The target was a biotin/lipoyl attachment domain-containing protein from Bacillota, with this sequence: MAGDAVTAPMPGNILKVNVTAGQAVKEGDVLVVLEAMKMENEILAPKACTVKQVLVSKGSTVDTGATLVVLG

The starting binder was an antibody Fv with heavy and light chains: VH: QVQLQESGPGLVKPSETLSLTCSVSGGSVSRGLWTWIRQPPGKGLEWVGYIDQKGTTNYNPSLKSRITISVAPSKNHFSLELTSMTAADTAVYYCARSLSKAIPAFDYWGQGTLVTVSS VL: DIVMTQSPVSLPVTPGEPASISCNSSQSLLNSYGIIQLDWYLQKPGQSPKLMIYLLFNREFGVPDRFSGSGSGTDFTLKISRVEAEDVGVYYCMQSFQNPYTFGPGTRVDIK

A model of the two together, with the target as the first chain:
Amino acid sequence: MAGDAVTAPMPGNILKVNVTAGQAVKEGDVLVVLEAMKMENEILAPKACTVKQVLVSKGSTVDTGATLVVLG
Amino acid sequence: QVQLQESGPGLVKPSETLSLTCSVSGGSVSRGLWTWIRQPPGKGLEWVGYIDQKGTTNYNPSLKSRITISVAPSKNHFSLELTSMTAADTAVYYCARSLSKAIPAFDYWGQGTLVTVSS
Amino acid sequence: DIVMTQSPVSLPVTPGEPASISCNSSQSLLNSYGIIQLDWYLQKPGQSPKLMIYLLFNREFGVPDRFSGSGSGTDFTLKISRVEAEDVGVYYCMQSFQNPYTFGPGTRVDIK
């Protein structure tokens, strides 16, 4: 509600978290790297904004729809 | 913000080679999958092919012998060469980017450029 | 090639009412990881296509929640719970399961 959730599009493992709460990002900046279907998938910022929350860490396992990052 | 823009000739004579360039801003052609799609006037969409960040290409088999897709990282461009053009190749040509390696859905598209094949 | 079909060809709608578009594939789009590789695009008049739904049911950023996707390995549906005037255009499904990627022929949505 208080910001836009960036969610996992498929099940996988978080290989890297590139942002922290309070960080400013630009459209196209890598937020997290999700390993899915044996590939590294960069999850990108959809717009210029501020990261409000980071809900995952390296090594997290996520299901489809899990919130990764909340943007404001 | 990520933006893609096609450029190239609007008119090509039969049997000549089409050369199109897609300029990318707000992102890097060295990351992701970069795709050409075309749409004949008043008709549906046809996937032409893509190039990935390793330079590996994947082409529509119906066009494979005539296609070359390449990248120019220093200019942040990728390009399409289509040889032996005929009237059937008249279309709006789009460049596009895929969401990620595992998700080839096209989240950014250029505006499209009409290429007409006429004598 | 995987053949994609769509119905109806043309769908006149009344704003505020629901709409539903069907797409079928000639073979299953379910990959070995349990993911259905079916996407939906909207092409508004005079514009480039815009991604609406990817991998069956994921809404692209900025797509209103009145749009939803569903389906099985060969039968897919795009639903608009309450049509708005801005939703007019041609809707295409596309499979990314195998080369060549193929689009459906389109469903034209227009106001009655």

Binder residues are labelled heavy or light, and numbering runs sequentially along each chain instead of following an antibody scheme. All structures, and every verdict on whether binding rose, fell or held, were computed rather than measured.

The site centred on the target's M37–K38 turn, the following strand from M39 to L44, and the loop carrying P9 and M10. In the starting model, CDR-H3 lay across this surface. Heavy S100 hydrogen-bonded to target N41, heavy K101, A102 and I103 together covered target M10 and M39, and heavy Y108 hydrogen-bonded to target E27. From CDR-H1, heavy R31 formed a salt bridge with target E42. Light Y33 and I35 rested on target M37, while light Y54, F57 and F61 extended the interface over target P9, T64, D4, P46 and K47.

## Candidate 1: light L55->F

In simulations of the complex, light L55->F was predicted to bind less favorably than the starting design, which remained the incumbent. The CDR-L2 leucine had only grazed target P9 and M10. A sparse contact need not mean there is room for a rigid ring, but the variant could not be placed reliably, so crowding was only a possible explanation.

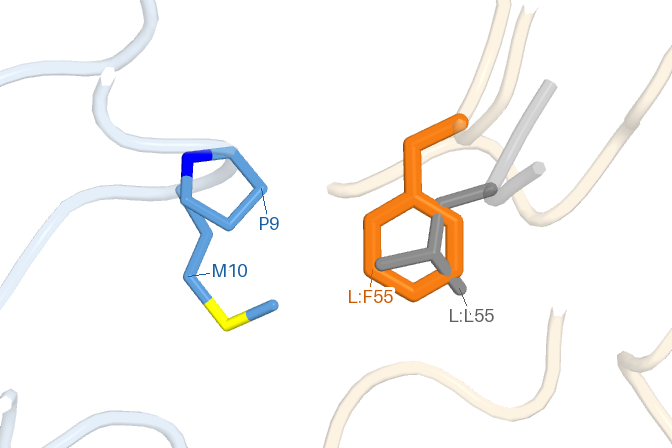
Light L55->F beside target P9 and M10, with the old side chain gray, the new one orange and target residues blue. Here and below, any dashes link polar atoms that lie close in one sampled model; the text follows the consensus of the predictions, so the two can differ.

## Candidate 2: light F61->L

The predicted consequence of light F61->L was weakened binding. The phenylalanine had lain against target D4, P46 and K47. An aromatic face suits a proline ring and the hydrocarbon stem of lysine, and leucine may have covered them less well, although its modelled position was too uncertain to tell.

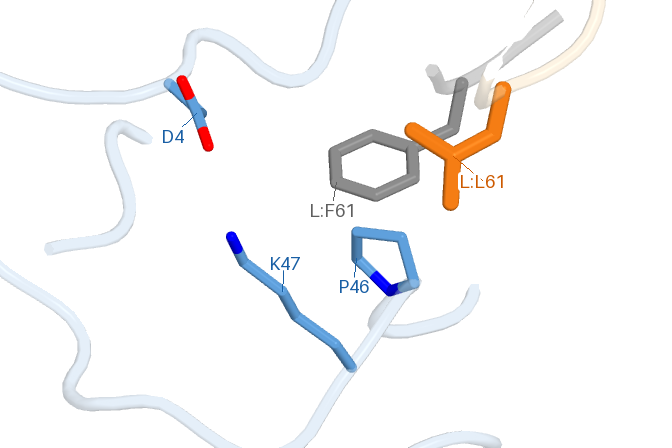
Light F61->L with target D4, P46 and K47.

## Candidate 3: heavy Y108->W

Heavy Y108->W helped computed binding and entered the incumbent. Tyrosine's hydrogen bond to target E27 gave way to tryptophan packing against target G28 and L44. Glycine leaves the backbone accessible and leucine offers a nonpolar surface, so the broader ring plausibly fitted both. Elsewhere, heavy V2 reached target E27, heavy L99 reached target N41 and light Y33 reached target K38, while light I35 left target M37.

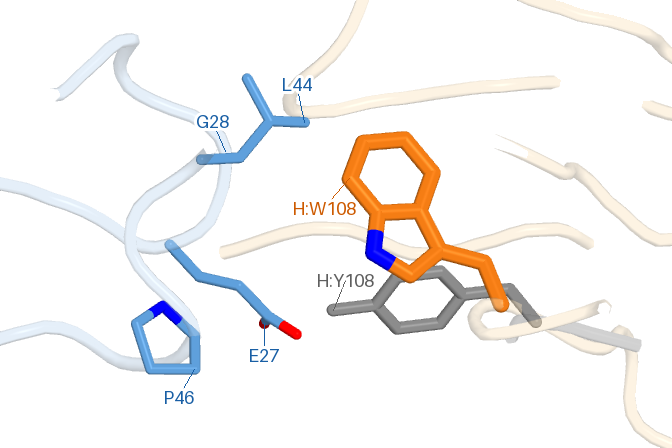
Heavy Y108->W with target E27, G28, L44 and P46.

## Candidate 4: heavy S100->F

The model suggested that heavy S100->F greatly hindered recognition of the target. Phenylalanine found target P9 and M10 but gave up serine's hydrogen bond to target N41. Heavy I103 and light I35 gained contacts with the target methionines, whereas heavy L99 lost target N41 and E42, and heavy V2 lost target E27. The added nonpolar contact apparently could not replace a small polar anchor on the strand.

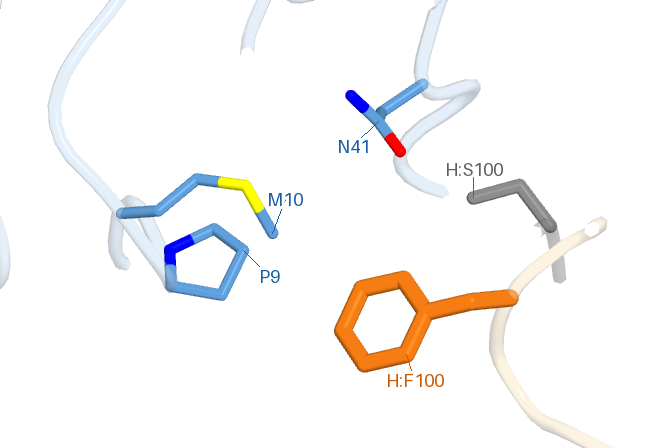
Heavy S100->F with target P9, M10 and N41.

## Candidate 5: light N31->Y

Light N31->Y was predicted to bind far less favorably than the incumbent. The CDR-L1 asparagine had scarcely reached target M37. Tyrosine packed against it, and light I35 gained target M10. However, heavy A102 lost target M37, and heavy W108 lost target G28 and L44, suggesting that the local gain unsettled the heavy chain.

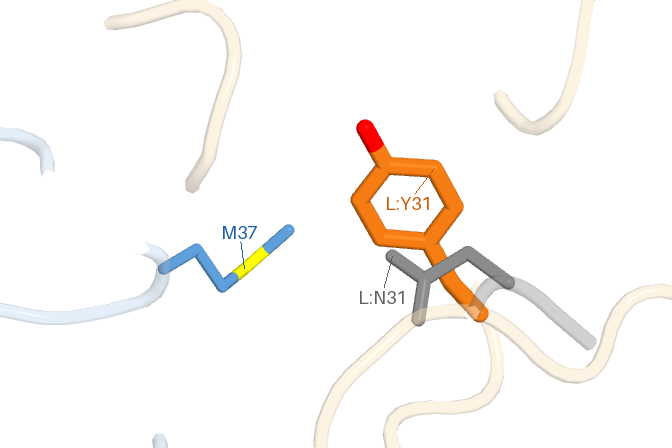
Light N31->Y with target M37.

## Candidate 6: heavy D107->Y

Heavy D107->Y strengthened predicted binding and was carried forward alongside heavy W108. Aspartate had made no lasting contact with the target, whereas tyrosine lay against target L44, a natural partner for an aromatic ring. Heavy W108 also gained a hydrogen bond to target E27, though heavy L99 lost target N41 and E42. Removing a negative charge near an acidic surface may have contributed too.

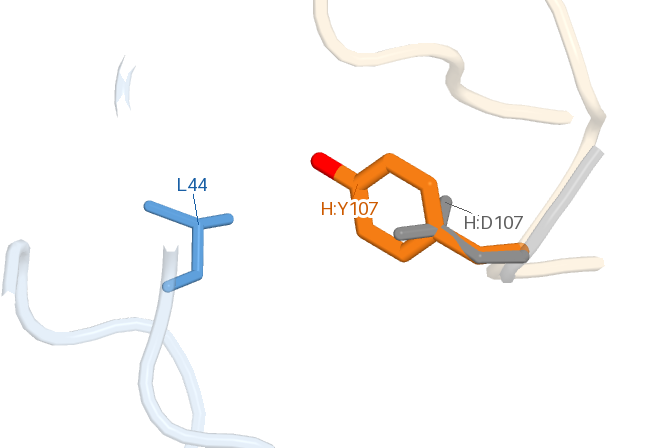
Heavy D107->Y with target L44.

## Candidate 7: light Y33->F

Light Y33->F neither helped nor hurt computed binding appreciably, and the incumbent kept tyrosine. Both rings rested on target M37 and K38. Since these side chains differ only by a hydroxyl, the ring seemed to be the useful part.

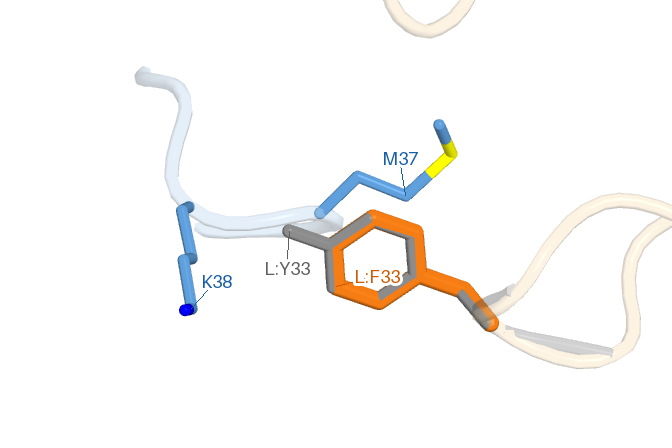
Light Y33->F with target M37 and K38.

## Candidate 8: light N31->M

According to the model, light N31->M severely hindered recognition. Like tyrosine before it, methionine turned a glancing touch on target M37 into packing, and light I35 again gained target M10. This time light N58 lost its hydrogen bond to the backbone of target P9. Both a rigid and a flexible replacement had now cost contacts elsewhere, which suggested little tolerance for extra bulk here.

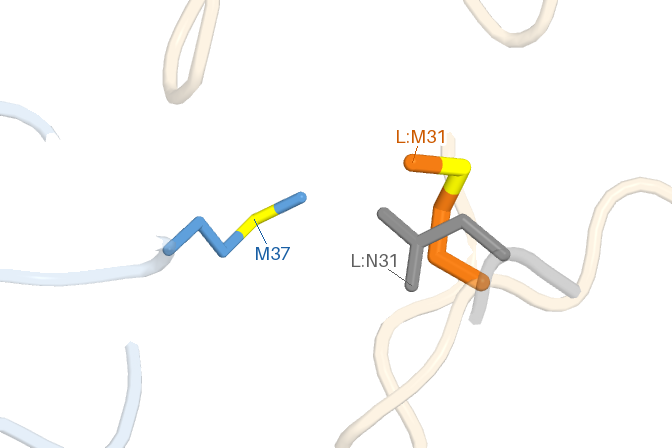
Light N31->M with target M37.

## Candidate 9: light N58->Y

In simulations, the light N58->Y variant was predicted to bind far less favorably than the incumbent. Asparagine had both packed against target P9 and hydrogen-bonded to its backbone. Such a bond demands a particular distance and angle, which the much longer tyrosine probably could not reproduce. No dependable structure of the variant complex emerged to confirm this.

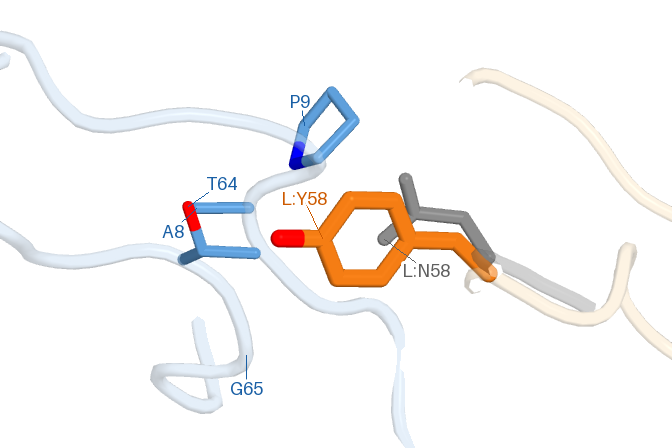
Light N58->Y, laid onto the incumbent's pose, with target A8, P9, T64 and G65.

## Candidate 10: heavy W108->H

The computed consequence of heavy W108->H was weaker binding. Tryptophan had been doing two jobs, hydrogen-bonding to target E27 and covering target G28 and L44. Histidine merely brushed target E27. It can also donate a hydrogen bond, but its smaller ring seemed unable to span this patch.

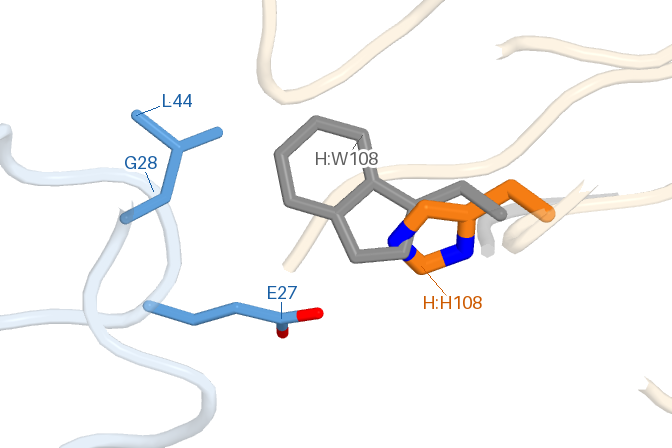
Heavy W108->H with target E27, G28 and L44.

## Candidate 11: heavy K101->F

Heavy K101->F hurt predicted binding. Either side chain packed against target M39, so the ring gained no new partner. Meanwhile heavy Y107 lost target L44, and heavy W108 traded packing on target G28 for packing on target E27. Lysine's flexibility, or its positive charge near an acidic target, may have suited the position better.

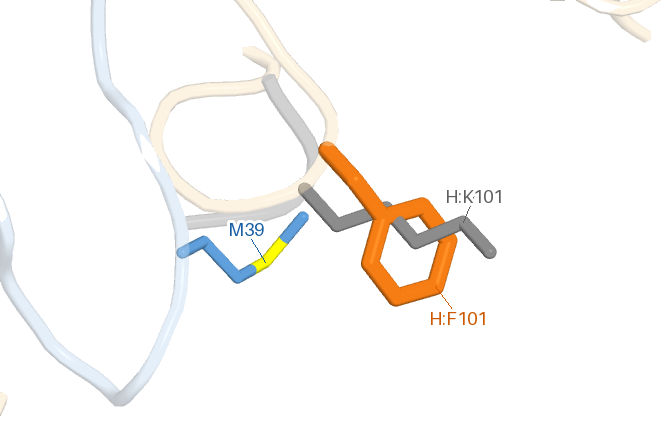
Heavy K101->F with target M39.

## Candidate 12: heavy A102->D

The model indicated that heavy A102->D strongly hindered recognition. Alanine had nestled against target M37 and M39. Aspartate hydrogen-bonded to the backbone of target M37, K38 and M39 and to target N41, packing against them as well, and heavy S100 gained target M39. Yet heavy W108 lost its bond to target E27 and its contact with target L44. Stripping water from a carboxylate among methionines is costly, and that cost, together with the disturbed loop, may have outweighed the new bonds.

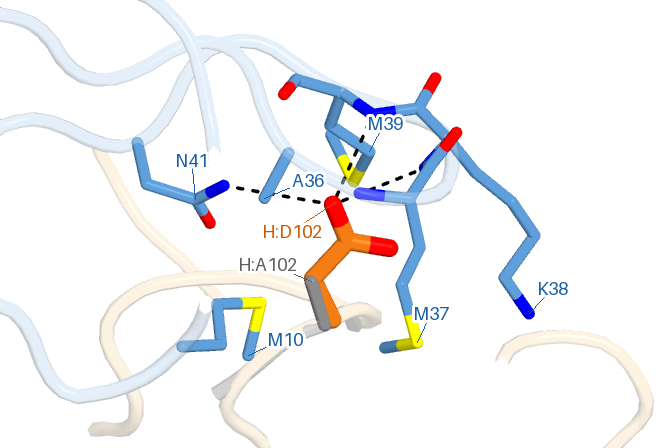
Heavy A102->D with target M10, A36, M37, K38, M39 and N41.

## Candidate 13: light F57->Y

Light F57->Y was predicted to bind about as favorably as the incumbent, and the edit was not kept. Phenylalanine had touched target T64, while tyrosine made no persistent target contact. That contact therefore appeared to contribute little.

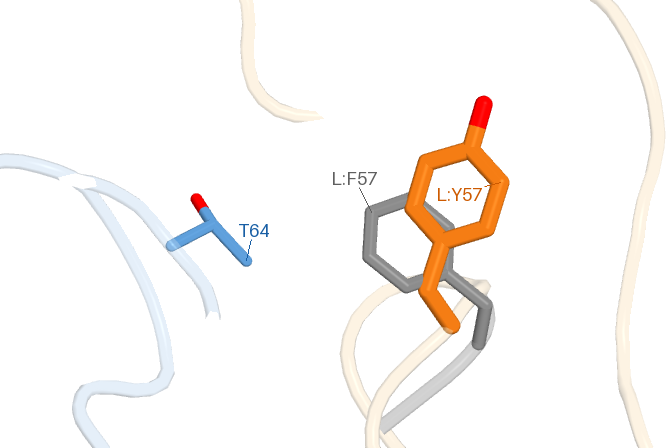
Light F57->Y with target T64.

## Candidate 14: heavy L99->I

Heavy L99->I strengthened modelled binding and joined the incumbent. Leucine had by then packed only against target L44, whereas isoleucine reached target N41, E42 and L44. The two are isomers, but isoleucine branches closer to the backbone. That shape plausibly fitted the strand better, restoring contacts lost when heavy Y107 arrived.

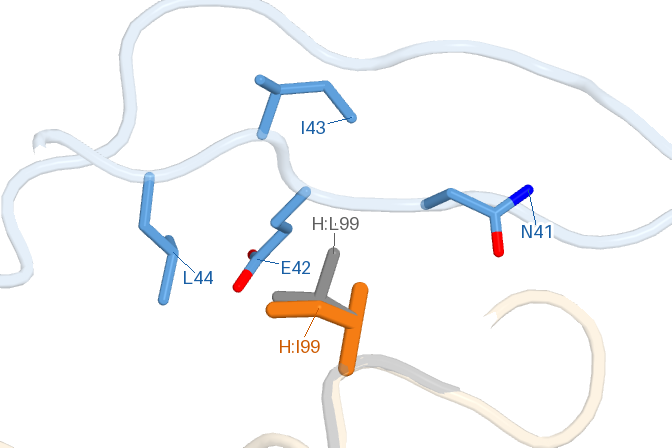
Heavy L99->I with target N41, E42, I43 and L44.

## Candidate 15: heavy A102->M

Heavy A102->M greatly hurt computed binding. Methionine kept alanine's contacts with target M37 and M39 and added target M10, so the contacts alone did not explain the result. With both a charged and a nonpolar replacement faring badly, a size limit was the simplest inference.

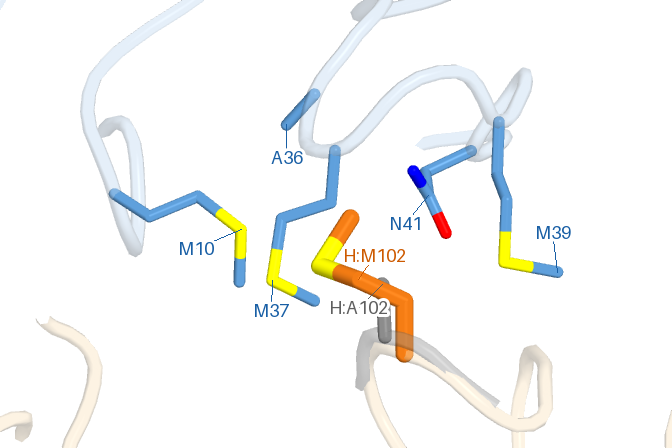
Heavy A102->M with target M10, A36, M37, M39 and N41.

## The final design

The best design carried heavy L99->I + D107->Y + Y108->W, all in CDR-H3, with the light chain unchanged: VH: QVQLQESGPGLVKPSETLSLTCSVSGGSVSRGLWTWIRQPPGKGLEWVGYIDQKGTTNYNPSLKSRITISVAPSKNHFSLELTSMTAADTAVYYCARSISKAIPAFYWWGQGTLVTVSS VL: DIVMTQSPVSLPVTPGEPASISCNSSQSLLNSYGIIQLDWYLQKPGQSPKLMIYLLFNREFGVPDRFSGSGSGTDFTLKISRVEAEDVGVYYCMQSFQNPYTFGPGTRVDIK

It was predicted to bind far better than the start, and its interface was modelled with confidence. Heavy Y107 no longer showed a steady contact with target L44, so any continuing benefit may have been indirect.

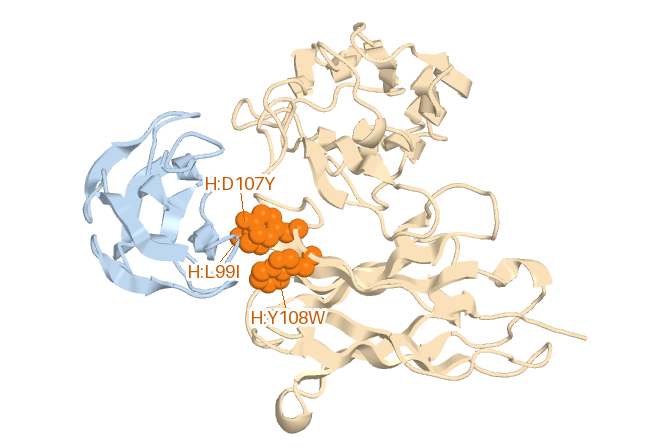
The final complex, with the target pale blue, the binder pale orange and the side chains changed from the start as orange spheres.

For this target, the predictions favored a CDR-H3 fitted closely to the strand and nearby loops. That meant a beta-branched nonpolar residue at heavy 99 against target N41, E42 and L44, tyrosine over aspartate at heavy 107, and a broad, hydrogen-bonding ring at heavy 108 spanning target E27, G28 and L44. They also favored keeping a small hydrogen-bonding residue at heavy 100 for target N41, lysine at heavy 101, and alanine at heavy 102 against target M37 and M39. The salt bridge from heavy R31 to target E42 persisted but was never tested.

On the light chain, the predictions favored asparagine at 58 for the backbone of target P9, an aromatic ring at 61 for target D4, P46 and K47, and either phenylalanine or tyrosine at 33 and 57. They argued against smaller side chains at heavy 108 or light 61, and against bulkier ones at heavy 100 to 102 or light 31, 55 and 58. Around the target methionines in particular, extra local contact repeatedly came with poorer predicted binding, so an edit there was best judged by its effect on the whole interface.